# Shaping a nanobody against a bacterial ABM domain

A glutamate on a helix stands in the middle of this site on a bacterial ABM domain-containing protein, flanked by hydrophobic side chains and a nearby strand. The binder is a nanobody whose binding loops are CDR1, CDR2 and CDR3. All structures here, and all verdicts on binding, come from computation rather than measurement.

Target: MECFIFARFHARRGNESAVARALLEVVAPSREEPGCLSIHAFRSTRDPQLFYIHSRWKDEAAFENHAGLPHTVRFVGRVETLIDHPLEVTRAERIG

Starting nanobody: QVQLAETGGGLVQPGGARTLSCAASESITSITRIGWYRQAPGKPRELVAEIARRGRINYGDSLKGRFTISRDNAANTVNLQMNNLAPEDTALYYCNAKQWAGDRYLIYWGQGTQVTVSS

Numbering runs sequentially along each chain, not by an antibody scheme. Each design is compared with the template, the best so far. Swapped residues belong to the binder, and the residues they touch belong to the target.

## Design 1: arginine 56 to lysine, asparagine 58 to lysine, alanine 101 to aspartate

Problem: In CDR2, Arg56 hydrogen-bonds to the target's Asn65, and Asn58 grazes Asn65 and Gly68. CDR3's Ala101 has no steady partner. How do these swaps fare?

Solution: The design is a much poorer predicted binder, with no reliable pose. Lysine may not reproduce arginine's hydrogen bond, but no swap is isolated.

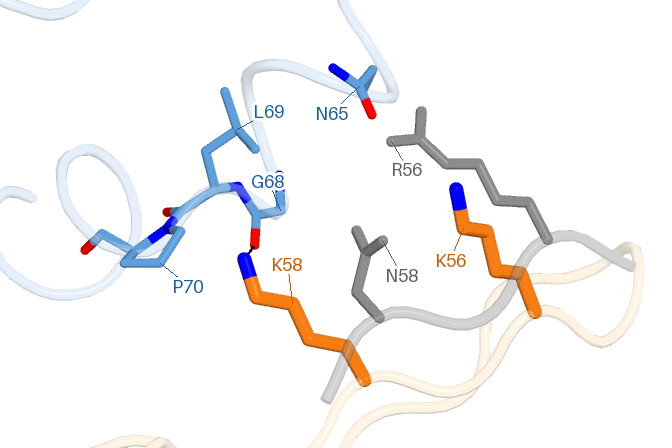
Lysines at 56 and 58 near Asn65 and Gly68, with old side chains gray, new ones orange and target residues blue. Only one of the repeated predictions is pictured each time, with dashes for its possible hydrogen bonds; the discussion ignores those that don't recur across predictions.

## Design 2: tyrosine 105 to tryptophan

Problem: CDR3's Tyr105 packs against the target's Phe63, Ala67 and Val89, and its backbone hydrogen-bonds to Val89's. Does a larger ring help?

Solution: This swap alone gives a much poorer predicted binder that cannot be placed confidently. The double ring probably fits badly, disturbing the backbone pairing too.

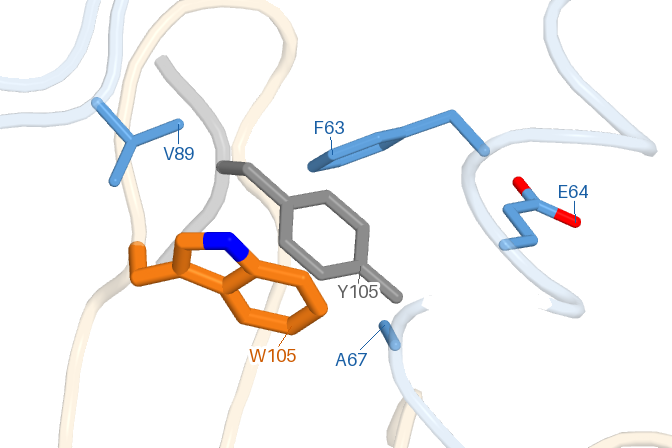
Tyrosine 105 to tryptophan, beside Phe63, Ala67 and Val89.

## Design 3: threonine 32 to tyrosine

Problem: CDR1's Thr32 rests against the target's Glu64. What does an aromatic do here?

Solution: It makes a poorer predicted binder, and the pose becomes uncertain. Space beside Glu64 may be limited.

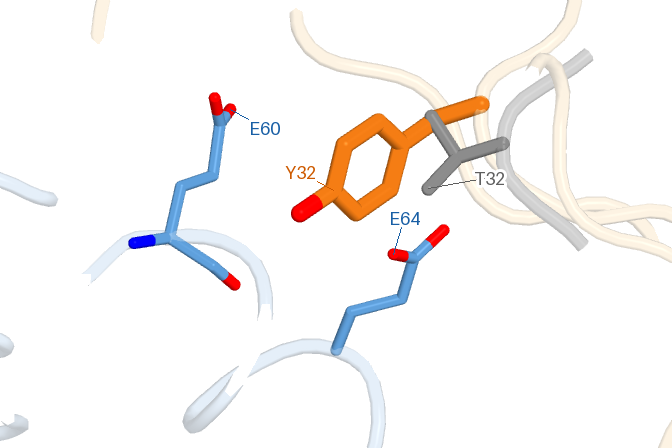
Threonine 32 to tyrosine, near Glu60 and Glu64.

## Design 4: arginine 33 to histidine, lysine 98 to leucine, aspartate 103 to glutamate

Problem: CDR1's Arg33 brushes the target's Glu64, Asn65 and Gly68. In CDR3, Lys98 skims Ala67, while Asp103 packs against Thr90 and pairs backbones with Arg91. What follows?

Solution: A much poorer predicted binder results, without a dependable pose. Removing positive charges near Glu64 is one possible cause.

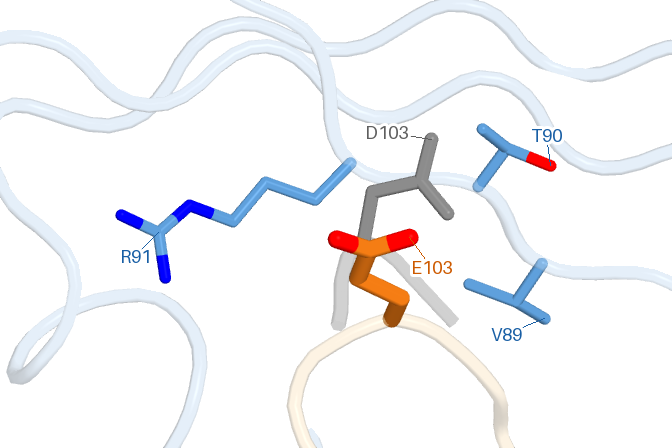
Aspartate 103 to glutamate, beside Val89, Thr90 and Arg91.

## Design 5: arginine 53 to serine, tryptophan 100 to phenylalanine

Problem: CDR2's Arg53 just reaches the target's Glu64. CDR3's Trp100 hydrogen-bonds to Glu64 and lies against Glu60, Phe63 and Arg91. How do smaller residues compare?

Solution: The pair yields a poorer predicted binder with no settled placement. Phenylalanine lacks tryptophan's breadth and ring NH donor, though losing Arg53 may also matter.

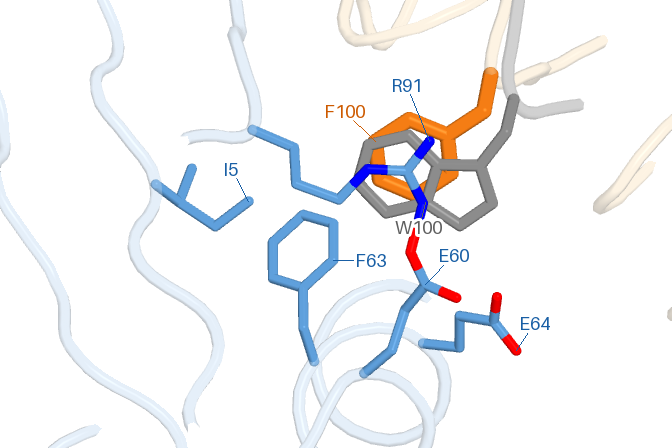
Tryptophan 100 to phenylalanine, among Glu60, Phe63, Glu64 and Arg91.

## Design 6: arginine 33 to serine, lysine 98 to arginine, aspartate 103 to histidine

Problem: Arg33 and Lys98 lightly touch the target's helix, and Asp103 meets its strand at Thr90 and Arg91. What is the net effect?

Solution: This is a poorer predicted binder. Ser33 has no steady contact, and Arg98 only grazes Glu64, Ala67 and Gly68. His103 keeps the backbone bond but loses Thr90 packing, so the thinner interface may be responsible.

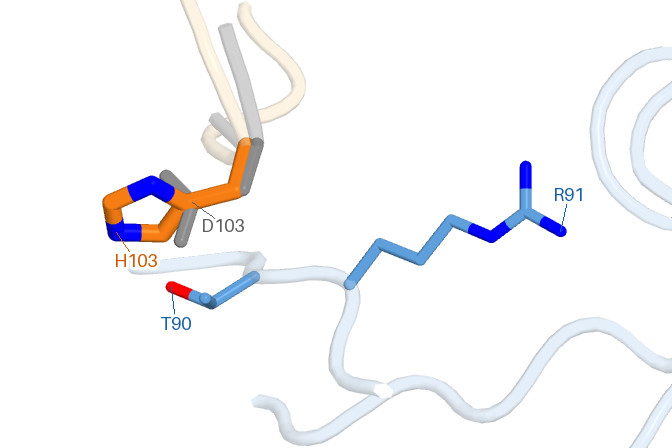
Aspartate 103 to histidine, beside Thr90 and Arg91.

## Design 7: arginine 53 to asparagine, tryptophan 100 to glutamine

Problem: Arg53 skims the target's Glu64, while Trp100 bonds to it and covers Phe63. Can amides substitute?

Solution: They give a much poorer predicted binder and no trustworthy pose. Glutamine can donate a hydrogen bond but lacks a broad ring, suggesting that packing matters.

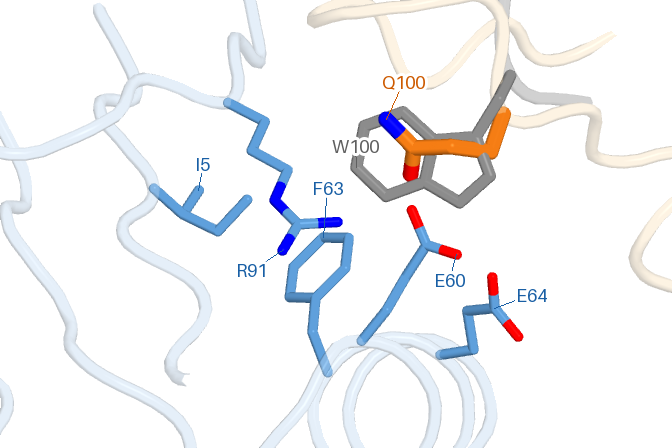
Tryptophan 100 to glutamine, overlaid on the template's pose near Phe63, Glu64 and Arg91.

## Design 8: threonine 32 to arginine, tyrosine 105 to tryptophan

Problem: Thr32 touches the target's Glu64, and Tyr105 lies on Phe63, Ala67 and Val89. Does a positive charge near Glu64 alter tryptophan's result?

Solution: Again the design is a much poorer predicted binder, with an unresolved pose. Trp105 does this alone, so Arg32 remains hard to judge.

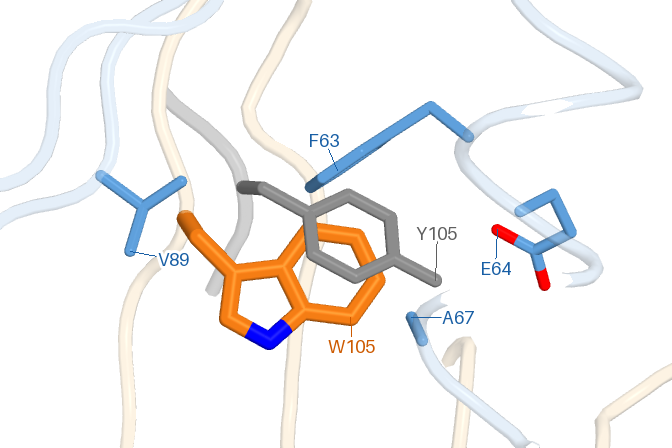
Tyrosine 105 to tryptophan, near Phe63, Glu64, Ala67 and Val89.

## Design 9: arginine 54 to aspartate

Problem: CDR2's Arg54 makes no steady contact with the target. Does reversing its charge matter?

Solution: The design is a better predicted binder and becomes the template. Asp54 has no steady partner either, but the pose shifts. The binder's Arg33 bonds to Glu64's backbone, and framework Tyr37 gains packing against Val76 and Gly77. Packing is lost between Thr32 and Glu64, Trp100 and Glu60, and Tyr105 and Ala67. The benefit seems indirect, perhaps from easing charge repulsion in an arginine-rich loop.

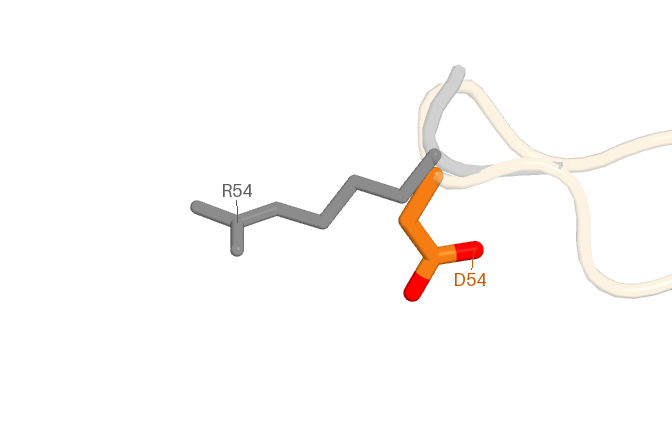
Arginine 54 to aspartate in superimposed designs, with no target residue near enough to draw.

## Design 10: arginine 33 to leucine, glycine 102 to tyrosine, tyrosine 105 to glutamate

Problem: Arg33 now bonds to the target's Glu64 backbone, and CDR3's Gly102 makes a backbone hydrogen bond to Arg91. Tyr105 covers Phe63 and Val89. What do these swaps bring?

Solution: They produce a much poorer predicted binder that finds no clear pose. Each is suspect: leucine lacks a side-chain donor, tyrosine restricts a flexible backbone, and glutamate puts charge on a hydrophobic patch.

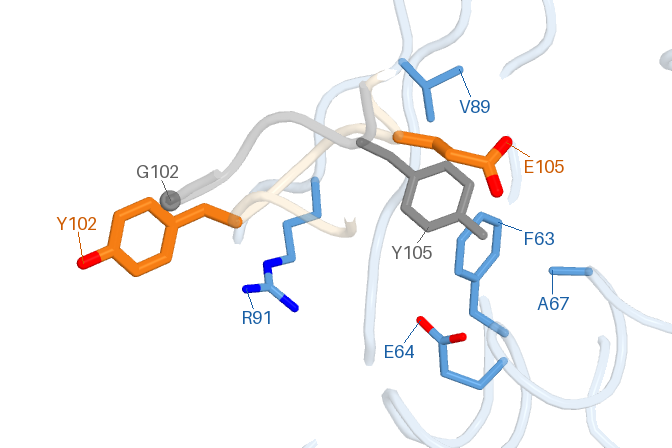
Glycine 102 to tyrosine and tyrosine 105 to glutamate, overlaid on the template's pose near Phe63, Val89 and Arg91.

## Design 11: asparagine 58 to arginine, tryptophan 100 to threonine

Problem: Asn58 bonds to the target's Gly68 backbone. Trp100 packs against Phe63 and Arg91 and bonds to Glu64. How does this pair compare?

Solution: It is a much poorer predicted binder, with doubtful placement. Threonine probably leaves tryptophan's space unfilled, although Arg58 may contribute.

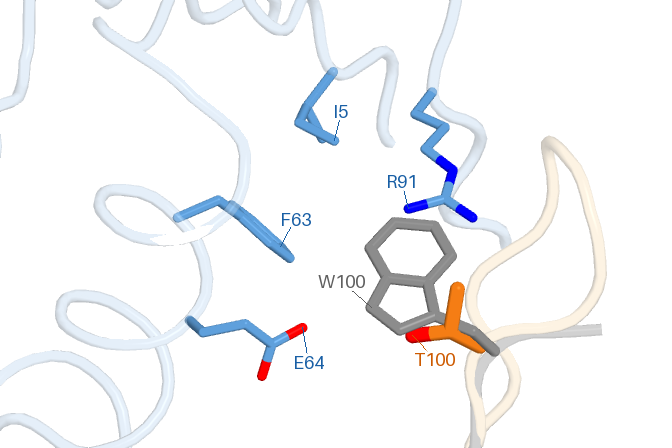
Tryptophan 100 to threonine, overlaid on the template's pose near Phe63, Glu64 and Arg91.

## Design 12: lysine 98 to leucine, tyrosine 105 to isoleucine

Problem: Lys98 now grazes the target's Val76, and Tyr105 sits on Phe63 and Val89. Do aliphatic side chains suit these hydrophobic partners?

Solution: The result is a much poorer predicted binder, lacking a credible pose. Isoleucine may miss the flat ring's fit, and position 98 also loses its charge.

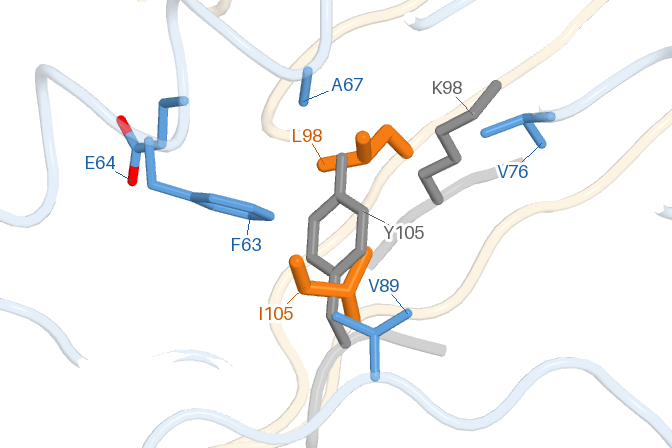
Lysine 98 to leucine and tyrosine 105 to isoleucine, near Phe63, Val76 and Val89.

## Design 13: lysine 98 to isoleucine, arginine 104 to phenylalanine

Problem: Lys98 brushes the target's Val76, and CDR3's Arg104 brushes Val89 and Thr90. What happens when both turn hydrophobic?

Solution: The nanobody is a much poorer predicted binder. It adopts a different pose, with Ile98 against Val73 and Val76 and Phe104 lacking steady contact. The new packing apparently does not compensate for the rearrangement.

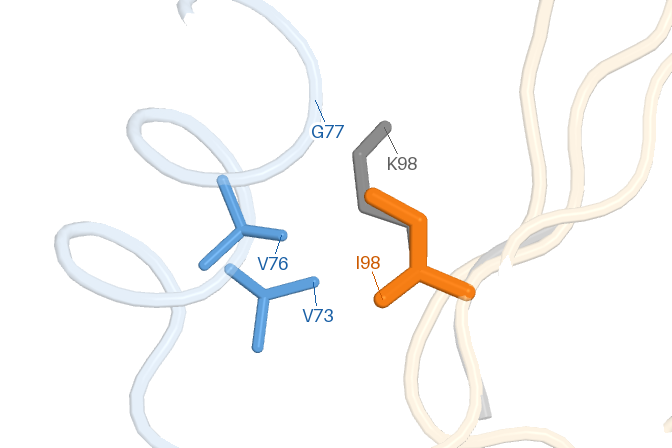
Lysine 98 to isoleucine in superimposed designs, near Val73, Val76 and Gly77.

## Design 14: aspartate 103 to glutamate

Problem: Asp103 packs against the target's Arg91 and pairs with its backbone. What does a longer acid do?

Solution: It makes a poorer predicted binder. Glu103 keeps both contacts and adds a salt bridge to Arg91, while the binder's Tyr37 loses Val76. The contacts do not fully explain this, though an exposed salt bridge often adds little.

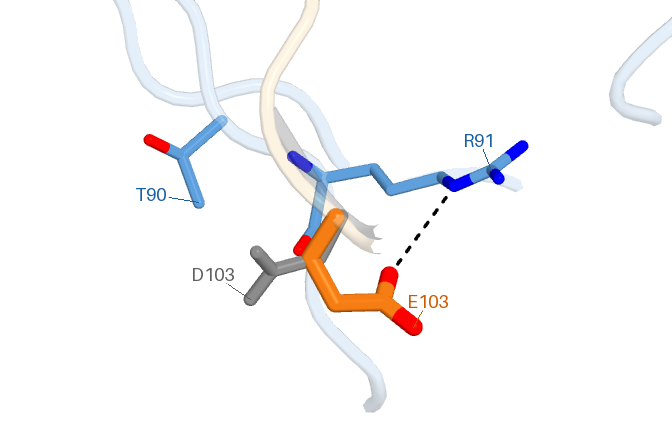
Aspartate 103 to glutamate, next to Thr90 and Arg91.

## Design 15: threonine 32 to serine, lysine 98 to arginine

Problem: Thr32 lightly touches the target's Glu64, as Lys98 does Val76. Do conservative swaps register?

Solution: Together they give a better predicted binder, the next template. Ser32 still grazes Glu64, while Arg98 hydrogen-bonds to its backbone. As the pose shifts, the binder's Arg33 trades that backbone for packing and a salt bridge with Glu64, plus a bond to Asn65. Tyr37 leaves Val76 and Gly77. The richer polar network plausibly helps, but Arg98 also appears in design 6, so context matters.

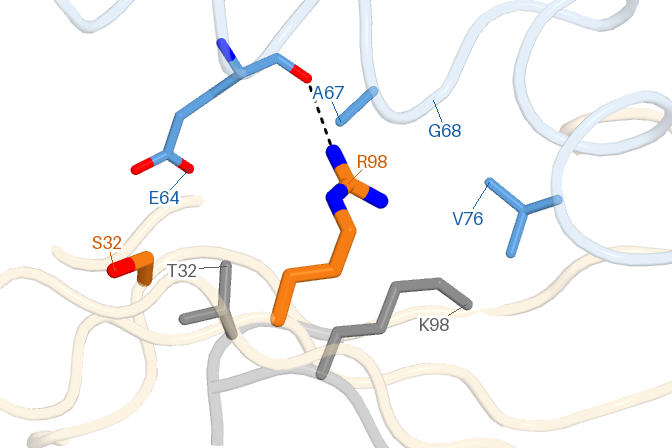
Lysine 98 to arginine and threonine 32 to serine, near Glu64, Ala67 and Val76.

## Design 16: arginine 104 to glutamine, isoleucine 107 to methionine

Problem: Arg104 now packs against the target's Glu88, while CDR3's Ile107 has no steady partner. How does the design respond?

Solution: It is a better predicted binder, and both swaps carry forward. Gln104 skims Val89 and Thr90, and Met107 packs against Val76, as does the binder's Tyr37. In the shifted pose, Arg33 gives up its Glu64 packing, salt bridge and Asn65 bond for Glu64's backbone and Ala67. Added hydrophobic contact may outweigh those losses.

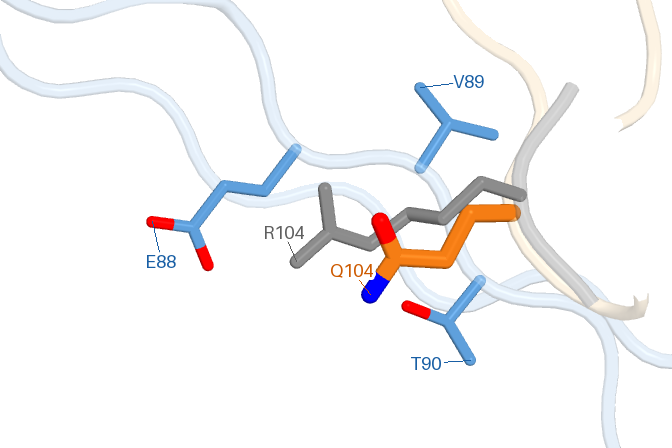
Arginine 104 to glutamine, near Glu88, Val89 and Thr90.

## Design 17: arginine 33 to tyrosine, tyrosine 105 to serine

Problem: Arg33 bonds to the target's Glu64 backbone and packs against Ala67. Tyr105 still covers Phe63 and Val89. What if one position gains a ring and the other loses it?

Solution: A much poorer predicted binder emerges, with no convincing pose. Losing either the arginine's bonding or the tyrosine's packing could explain it.

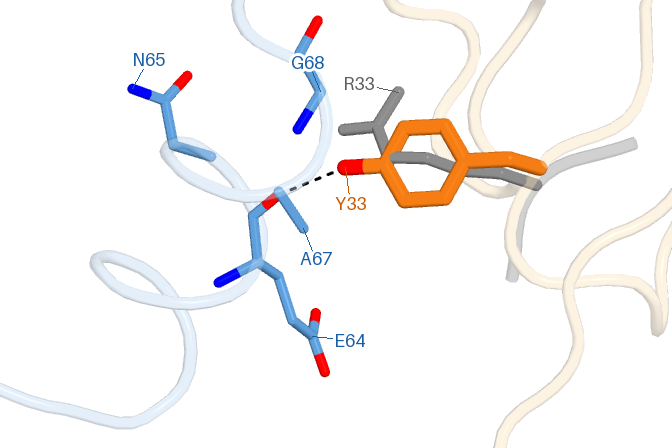
Arginine 33 to tyrosine, near Glu64, Asn65, Ala67 and Gly68.

## Design 18: isoleucine 28 to valine, asparagine 58 to lysine, leucine 106 to tyrosine

Problem: Asn58 bonds to the target's Gly68 backbone. CDR1's Ile28 and CDR3's Leu106 have no steady contacts. What is the outcome?

Solution: The trio makes a better predicted binder and is kept. Lys58 bonds to Asn65, while Val28 and Tyr106 remain without steady partners. The pose shifts: the binder's Arg33 exchanges Glu64's backbone and Ala67 for packing and a salt bridge with Glu64, and Tyr37 leaves Val76 and bonds to Gly68's backbone. These polar contacts may help, but no swap earns sole credit, and Lys58 also appears in design 1.

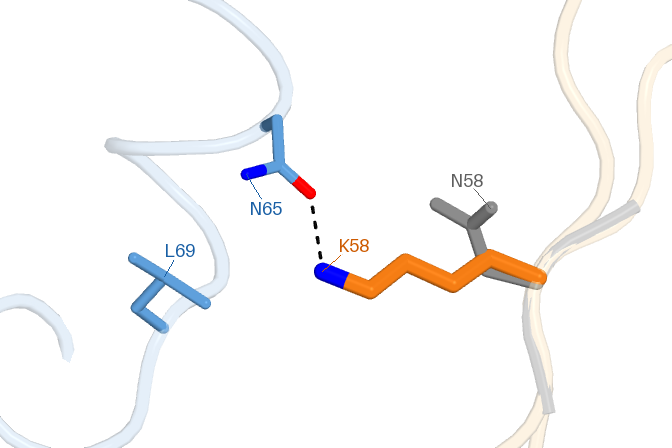
Asparagine 58 to lysine in superimposed designs, near Asn65 and Leu69.

## The resulting nanobody

Design 18 is the best overall, a much better predicted binder than the start, with a confidently modelled interface. It combines the swaps of designs 9, 15, 16 and 18.

Final sequence: QVQLAETGGGLVQPGGARTLSCAASESVTSISRIGWYRQAPGKPRELVAEIARDGRIKYGDSLKGRFTISRDNAANTVNLQMNNLAPEDTALYYCNARQWAGDQYYMYWGQGTQVTVSS

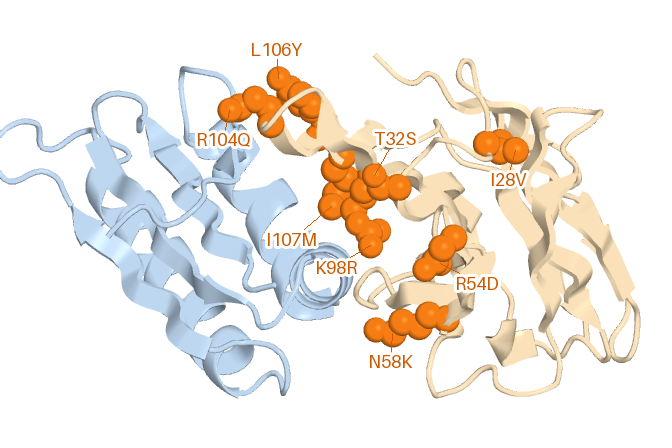
The final complex, target pale blue and binder pale orange, with side chains that differ from the start as orange spheres.

## What this target wants

The predictions favor an aromatic core in CDR3. The binder's Trp100 packs against the target's Glu60, Phe63 and Arg91 and hydrogen-bonds to Glu64, while Tyr105 covers Phe63, Glu64, Ala67 and Val89. Every design replacing either is a poorer predicted binder, although only tyrosine 105 to tryptophan is tested alone.

Along the target's strand, they favor backbone pairing from binder positions 103 and 105 to Arg91 and Val89, with a short aspartate at 103. The binder's Gln104 adds a hydrogen bond to Thr90.

Along the helix, they favor long, positive hydrogen-bond donors: the binder's Arg33 and Arg98 at Glu64, and Lys58 at Asn65. Framework Tyr37 and Trp109 cover the target's Val73. Outside the contacts, aspartate is preferred to arginine at binder position 54.

The models argue against bulk at binder position 32 and, less directly, against hydrophobic residues at 33 or 98. A new salt bridge or packing contact does not by itself make a better predicted binder.